Q: Which surface of the target does this nanobody cover?

The target is a YolD-like family protein from Kroppenstedtia pulmonis: MNLDRFHLSHWKDLSFEERLKALQDLEHHYAKVQGRKPRNVESEKMPGLNYMGYYDPSQDIIKINEDHIKQDDFHYCCVETVIHEGRHAYQEE

The starting nanobody is: QVQLVESGGGLVQPGRSLRLSCAASGYTINKGLKAWYRQAPGKQRELVASILRSGGTVYADSVKGRFTISRDNGKNTVYLQMNSLKPEDTAVYYCNVFLSDYWGQGTQVTVSS

Folding the sequences together gives this model.
Amino acid sequence: MNLDRFHLSHWKDLSFEERLKALQDLEHHYAKVQGRKPRNVESEKMPGLNYMGYYDPSQDIIKINEDHIKQDDFHYCCVETVIHEGRHAYQEE
Amino acid sequence: QVQLVESGGGLVQPGRSLRLSCAASGYTINKGLKAWYRQAPGKQRELVASILRSGGTVYADSVKGRFTISRDNGKNTVYLQMNSLKPEDTAVYYCNVFLSDYWGQGTQVTVSS
């Protein structure tokens, strides 16, 4: 997996859709490492920046705060959320 | 400029333990994602373990239950405790901070009879 997209200097140049794809690829990477199935990573509008995201077991989907994806300075939050919520999905298997 | 220095590798018999350390210098390591990777001859570098800013940990299936990632933020250091070592664990081990392209020289772990 090419990790260069997650360096802030590269992340800043990515569109919203490219950022979401990068986060989807990160989930795929961690799923392969853990020997689990990858989940779809989707964005969702949330009430404020203090909301990170969650794993939705009914849809089997990881949801990331849309505003974190839009704002360059929150890329680290997006990465942490994907890994954290993928871990939750695995724990519920 | 961030520099990462891995240490603690060596040649050990199967079933023994090693503790790897990764020290950062030049800048204070932030509390973000840290990870250990390894690369065996002829193979791609693979993720072994990660520790999130929150303290949550992720392990590769092949090392789960045997390896433990930990950190000491006061010393800017991340550790990998490797127990019950197997020949399959033979590799150069690298630490990485927040998915950066900064890599140290790594530390060789060789597990052989």

A: It covers a mostly helical face, including target Y30, V33 and the stretch from Y76 to R87, plus L3 to H7 near the N-terminus. Numbering is sequential along each chain, not an antibody scheme. All structures and binding effects here are computed estimates, not measurements. Each mutant is compared with the reference, the best design so far.

Q: What is the net effect of D101E in the nanobody's CDR3?

A: A predicted gain in binding, so it becomes the reference. Both side chains rest on target H7, with a backbone hydrogen bond to it. The aspartate also lies near target D4, and the longer glutamate apparently escapes that repulsion.

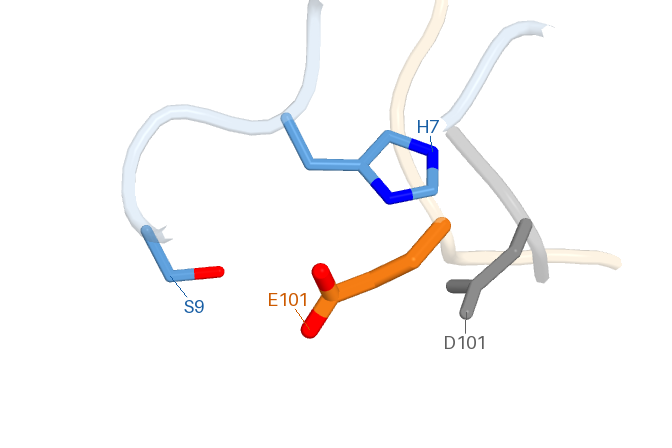
D101E near target H7 and S9, with the old side chain gray, the new one orange and target residues blue. Dashes in these pictures mark polar contacts in a single prediction; the text follows the consensus of the predictions, so the two can differ.

Q: Might F98P be expected to bind more poorly?

A: Yes, far more poorly, with no reliable bound structure. The phenylalanine lies against target H75 and Y76. Proline has little reach and may distort CDR3.

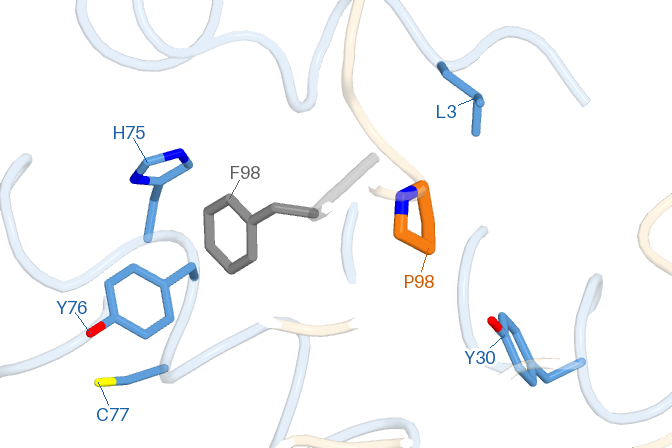
F98P overlaid on the reference pose, near target H75 and Y76.

Q: Is L33I affinity-enhancing, affinity-reducing or neutral?

A: Strongly affinity-reducing in the prediction, which leaves the binder's placement uncertain. This CDR1 leucine touches target I83, and its backbone hydrogen-bonds to target E80. Isoleucine branches nearer the backbone, perhaps upsetting that fit.

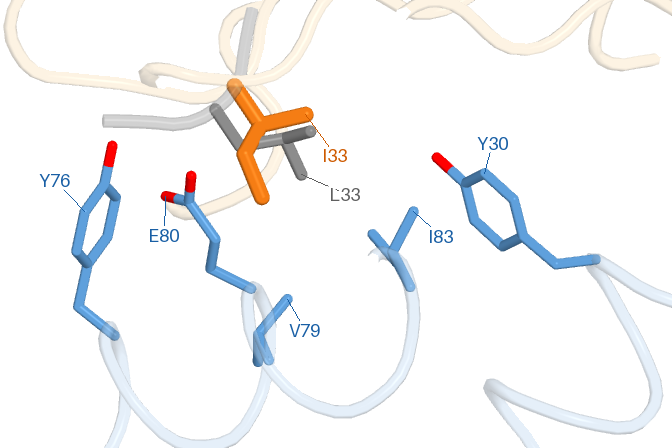
L33I among target V79, E80 and I83.

Q: How would you describe the impact of G32Y?

A: Negative, most likely. The CDR1 glycine only grazes target E80. Tyrosine reaches target Y76, and binder L99 picks up target L3, so the contacts don't explain the loss. The loop may need glycine's small size or flexibility.

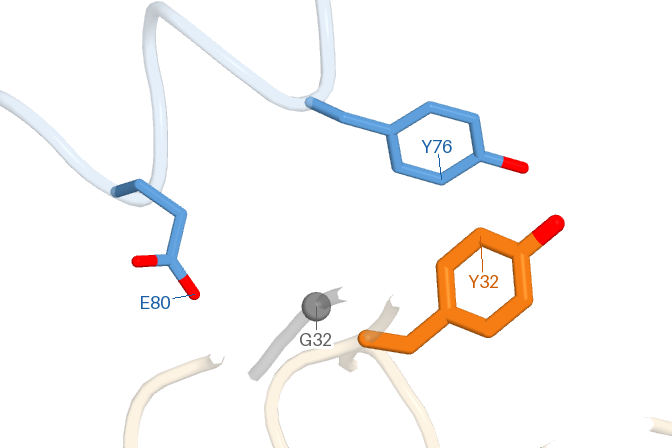
G32Y beside target Y76 and E80.

Q: Should F98R be avoided?

A: No, it is predicted to boost binding and joins D101E in the reference. Arginine keeps target Y76 but gives up H75. Binder E101 loses its backbone bond to target H7, while binder S100 now touches target L3 and hydrogen-bonds to the backbones of L3 and H7. The benefit may come from CDR3 settling differently.

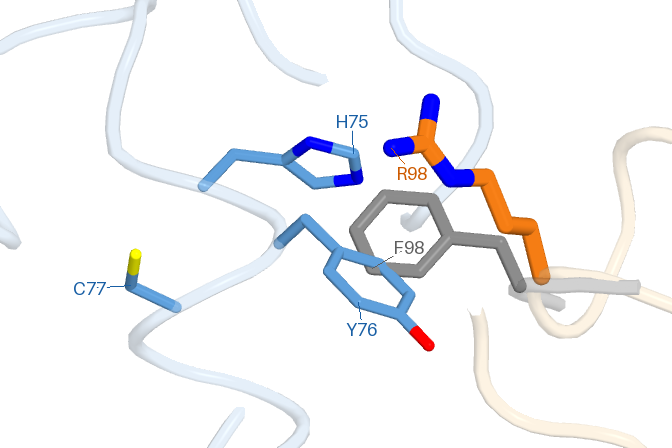
F98R beside target H75, Y76 and C77.

Q: What is the net effect of L33I on this new reference?

A: A predicted loss, though milder than before. Isoleucine touches target V79 and E80, but leucine's contact with I83 and backbone bond to E80 are gone. Shape seems to matter beyond hydrophobicity.

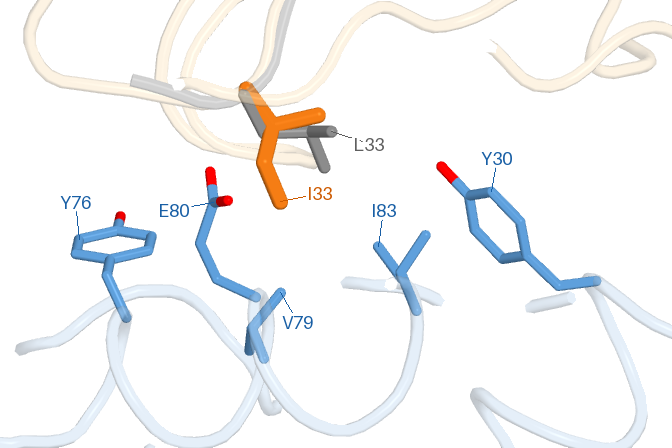
L33I with target V79, E80 and I83.

Q: Might L33W+L99P bind more poorly?

A: Yes, much poorer binding is expected, and no dependable complex emerges. Besides the hold of binder L33 on target E80 and I83, this risks binder L99's hydrophobic seat among target L3, F6, L26 and V79. Either tryptophan's bulk or proline's rigidity could be responsible.

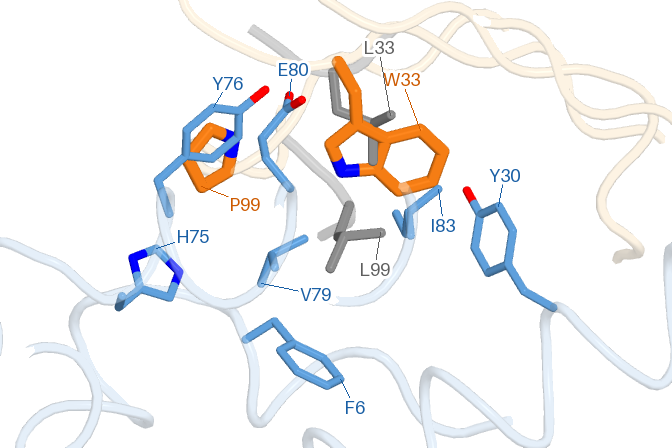
L33W+L99P overlaid on the reference pose, near target F6, V79, E80 and I83.

Q: How would you classify G56Y?

A: As affinity-reducing, by prediction. The CDR2 glycine just brushes target R87, whereas tyrosine lies against H84 and R87. Binder R98 and E101 gain contacts with target Y76, and binder V58 loses R87. A ring may be a poor match for this polar patch.

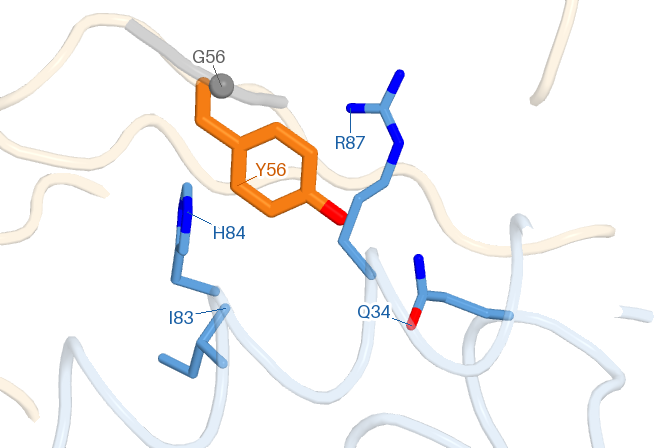
G56Y next to target H84 and R87.

Q: What impact does K31W+S50Y have?

A: Very negative, most likely, with no trustworthy binding mode. Binder K31 has no lasting target contact, but binder S50 touches and hydrogen-bonds to target Y30. Crowding there is plausible, although the two substitutions aren't separated.

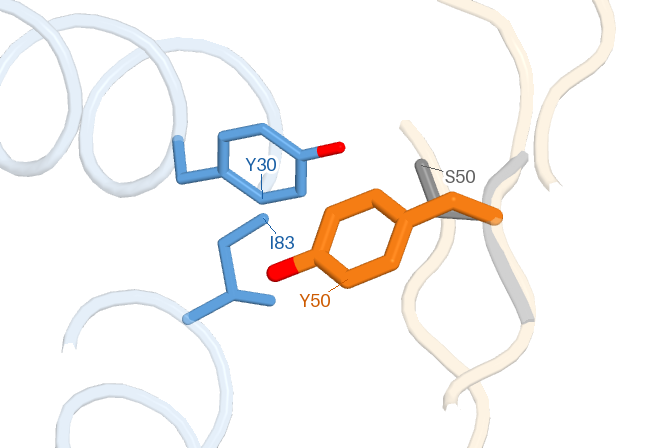
S50Y overlaid on the reference pose, near target Y30 and I83.

Q: Should T28S be avoided?

A: Not necessarily; it is predicted to be neutral, and the reference stays. Neither residue at this CDR1 position engages the target steadily. Binder R98 and E101 gain contacts with target Y76, to no evident benefit.

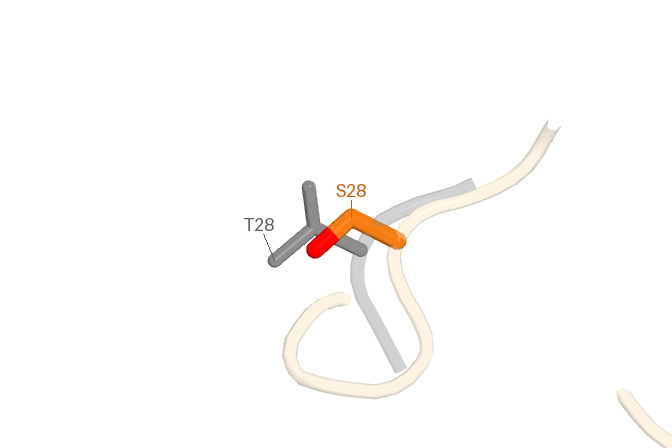
T28S, with no target residue close enough to draw.

Q: What is the net effect of G32R?

A: A large predicted loss. Glycine skims target E80, so arginine might seem a natural partner, yet the complex can't be modelled with confidence. As with tyrosine, a large side chain seems not to suit this position.

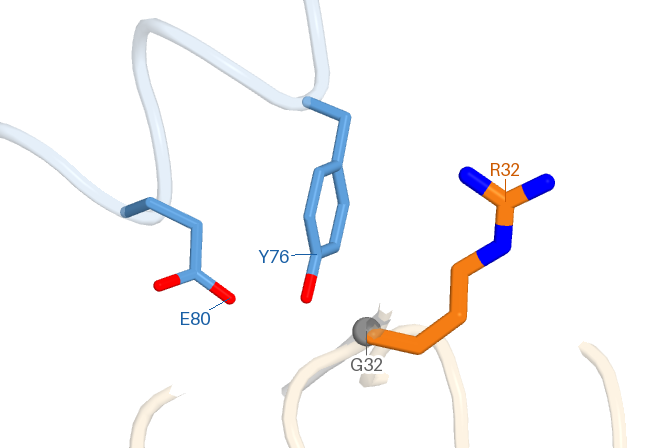
G32R overlaid on the reference pose, near target Y76 and E80.

Q: Might S54G weaken binding?

A: No, binding should be similar, and the serine stays. It makes only glancing contact with target H84 and glycine makes no steady one, so little seems at stake.

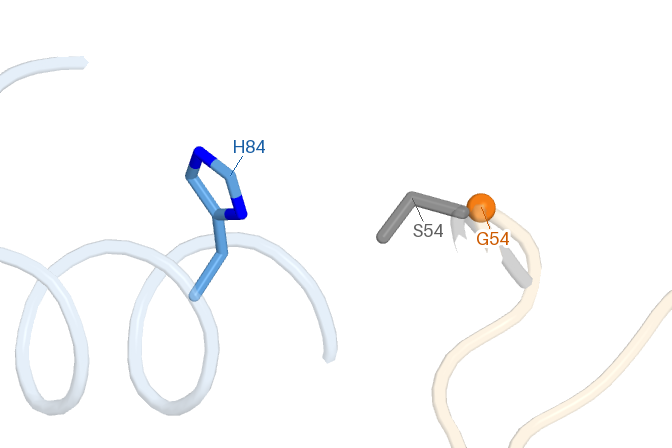
S54G near target H84.

Q: Is G56W enhancing, reducing or neutral?

A: Affinity-reducing, as modelled. Tryptophan spreads over target H84, R87 and H88, far beyond glycine's reach, while binder V58 again loses R87. Covering more of this patch with a ring apparently doesn't help.

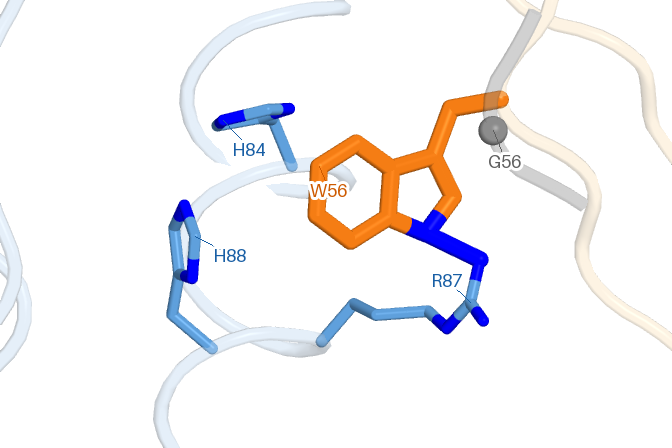
G56W against target H84, R87 and H88.

Q: How would you describe the impact of L99H+E101M?

A: Strongly negative, most likely, and no convincing placement is found. Histidine brings polarity to binder L99's hydrophobic site around target F6 and V79, while methionine removes the charge beside target H7. Neither can be blamed alone.

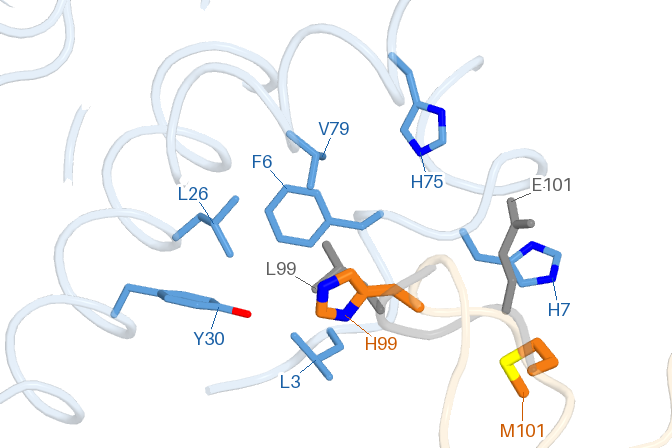
L99H+E101M overlaid on the reference pose, near target L3, F6, H7, L26 and V79.

Q: Should K31N be avoided?

A: Not necessarily; it is computed as neutral and isn't carried forward. Neither lysine nor asparagine keeps a contact with the target.

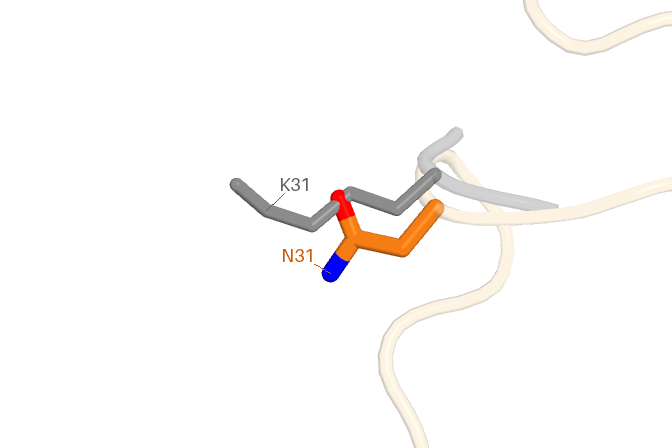
K31N, with no target residue within drawing range.

Q: What is the net effect of V58S?

A: A predicted loss in binding. The CDR2 valine sits against target Y30, Q34 and R87, and serine retains only Y30. The smaller, polar side chain probably underfills the space.

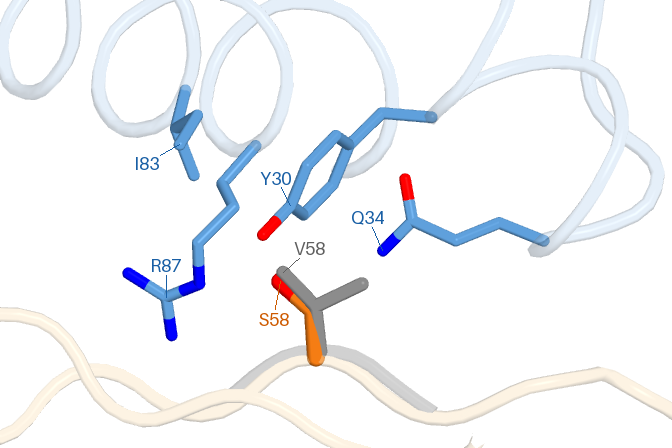
V58S among target Y30, Q34 and R87.

Q: Might R53S+G56E bind more poorly?

A: No, it should bind better, and both substitutions enter the reference. Binder S53 keeps arginine's backbone hydrogen bond to target E80 and adds one from its side chain. Where glycine hardly reached, binder E56 lies against target H84 and R87, hydrogen-bonding to the first and forming a salt bridge with the second. Both look helpful, but their shares are unknown.

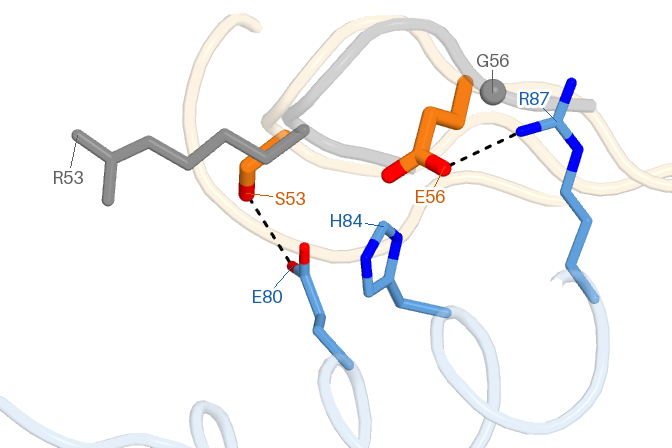
R53S+G56E with target E80, H84 and R87.

Q: How would you classify G32Y+L33I?

A: Affinity-reducing in the prediction, as each was alone. Tyrosine, like glycine, only grazes target E80. Isoleucine still touches E80 but loses the backbone bond and target I83. Binder E101 gains a hydrogen bond to target H7, but binder L52, L99 and S100 lose links to target H84, L26 and H7 respectively, suggesting a wider disturbance.

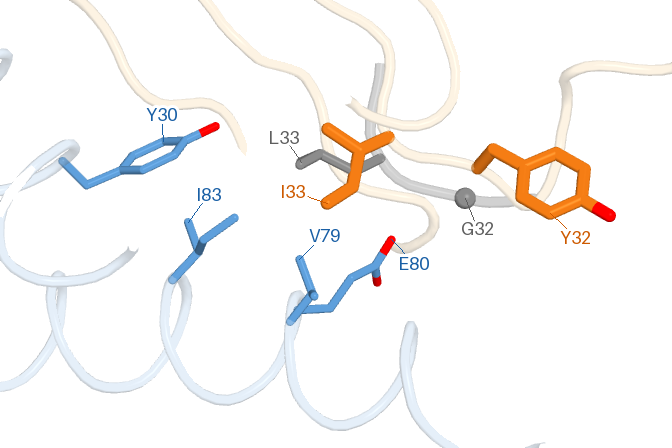
G32Y+L33I near target V79, E80 and I83.

Q: What is the impact of E56F?

A: Negative, most likely. Phenylalanine still lies against target H84 and R87 but forfeits the hydrogen bond and salt bridge. This suggests that glutamate's polar interactions matter more than packing here.

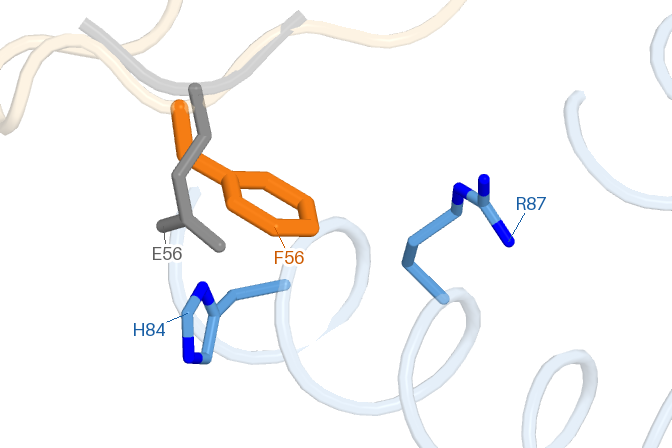
E56F beside target H84 and R87.

Q: Which design comes out best overall?

A: The one with R53S+G56E+F98R+D101E, which is confidently modelled and predicted to bind far better than the start: QVQLVESGGGLVQPGRSLRLSCAASGYTINKGLKAWYRQAPGKQRELVASILSSGETVYADSVKGRFTISRDNGKNTVYLQMNSLKPEDTAVYYCNVRLSEYWGQGTQVTVSS

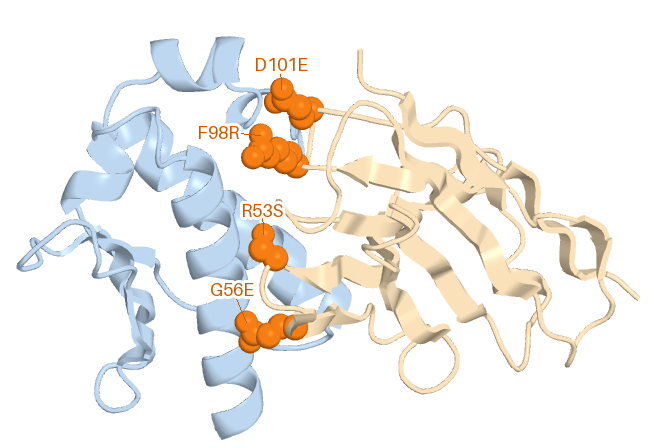
The whole final complex, with the target pale blue, the binder pale orange and side chains that differ from the start as orange spheres.

Q: So what does this target want from a binder?

A: The predictions favor hydrophobic side chains of the right shape at the center: binder L33 on target E80 and I83, V58 on target Y30 and Q34, and L99 among target L3, F6, L26 and V79. Binder L47, S50 and L52 also line the interface, though none is varied alone.

Around them, polar partners are favored: glutamate at binder 56 for target H84 and R87, alongside serine at 53 for target E80. In CDR3, arginine at 98 beside target Y76 fares better than phenylalanine, and glutamate at 101 better than an aspartate close to target D4.

The predictions argue against large residues in place of binder G32, isoleucine at 33, aromatic rings at 56, serine at 58 and proline at 98. Modest changes at binder 28, 31 and 54 matter little, and extra contact alone is no sign of improvement.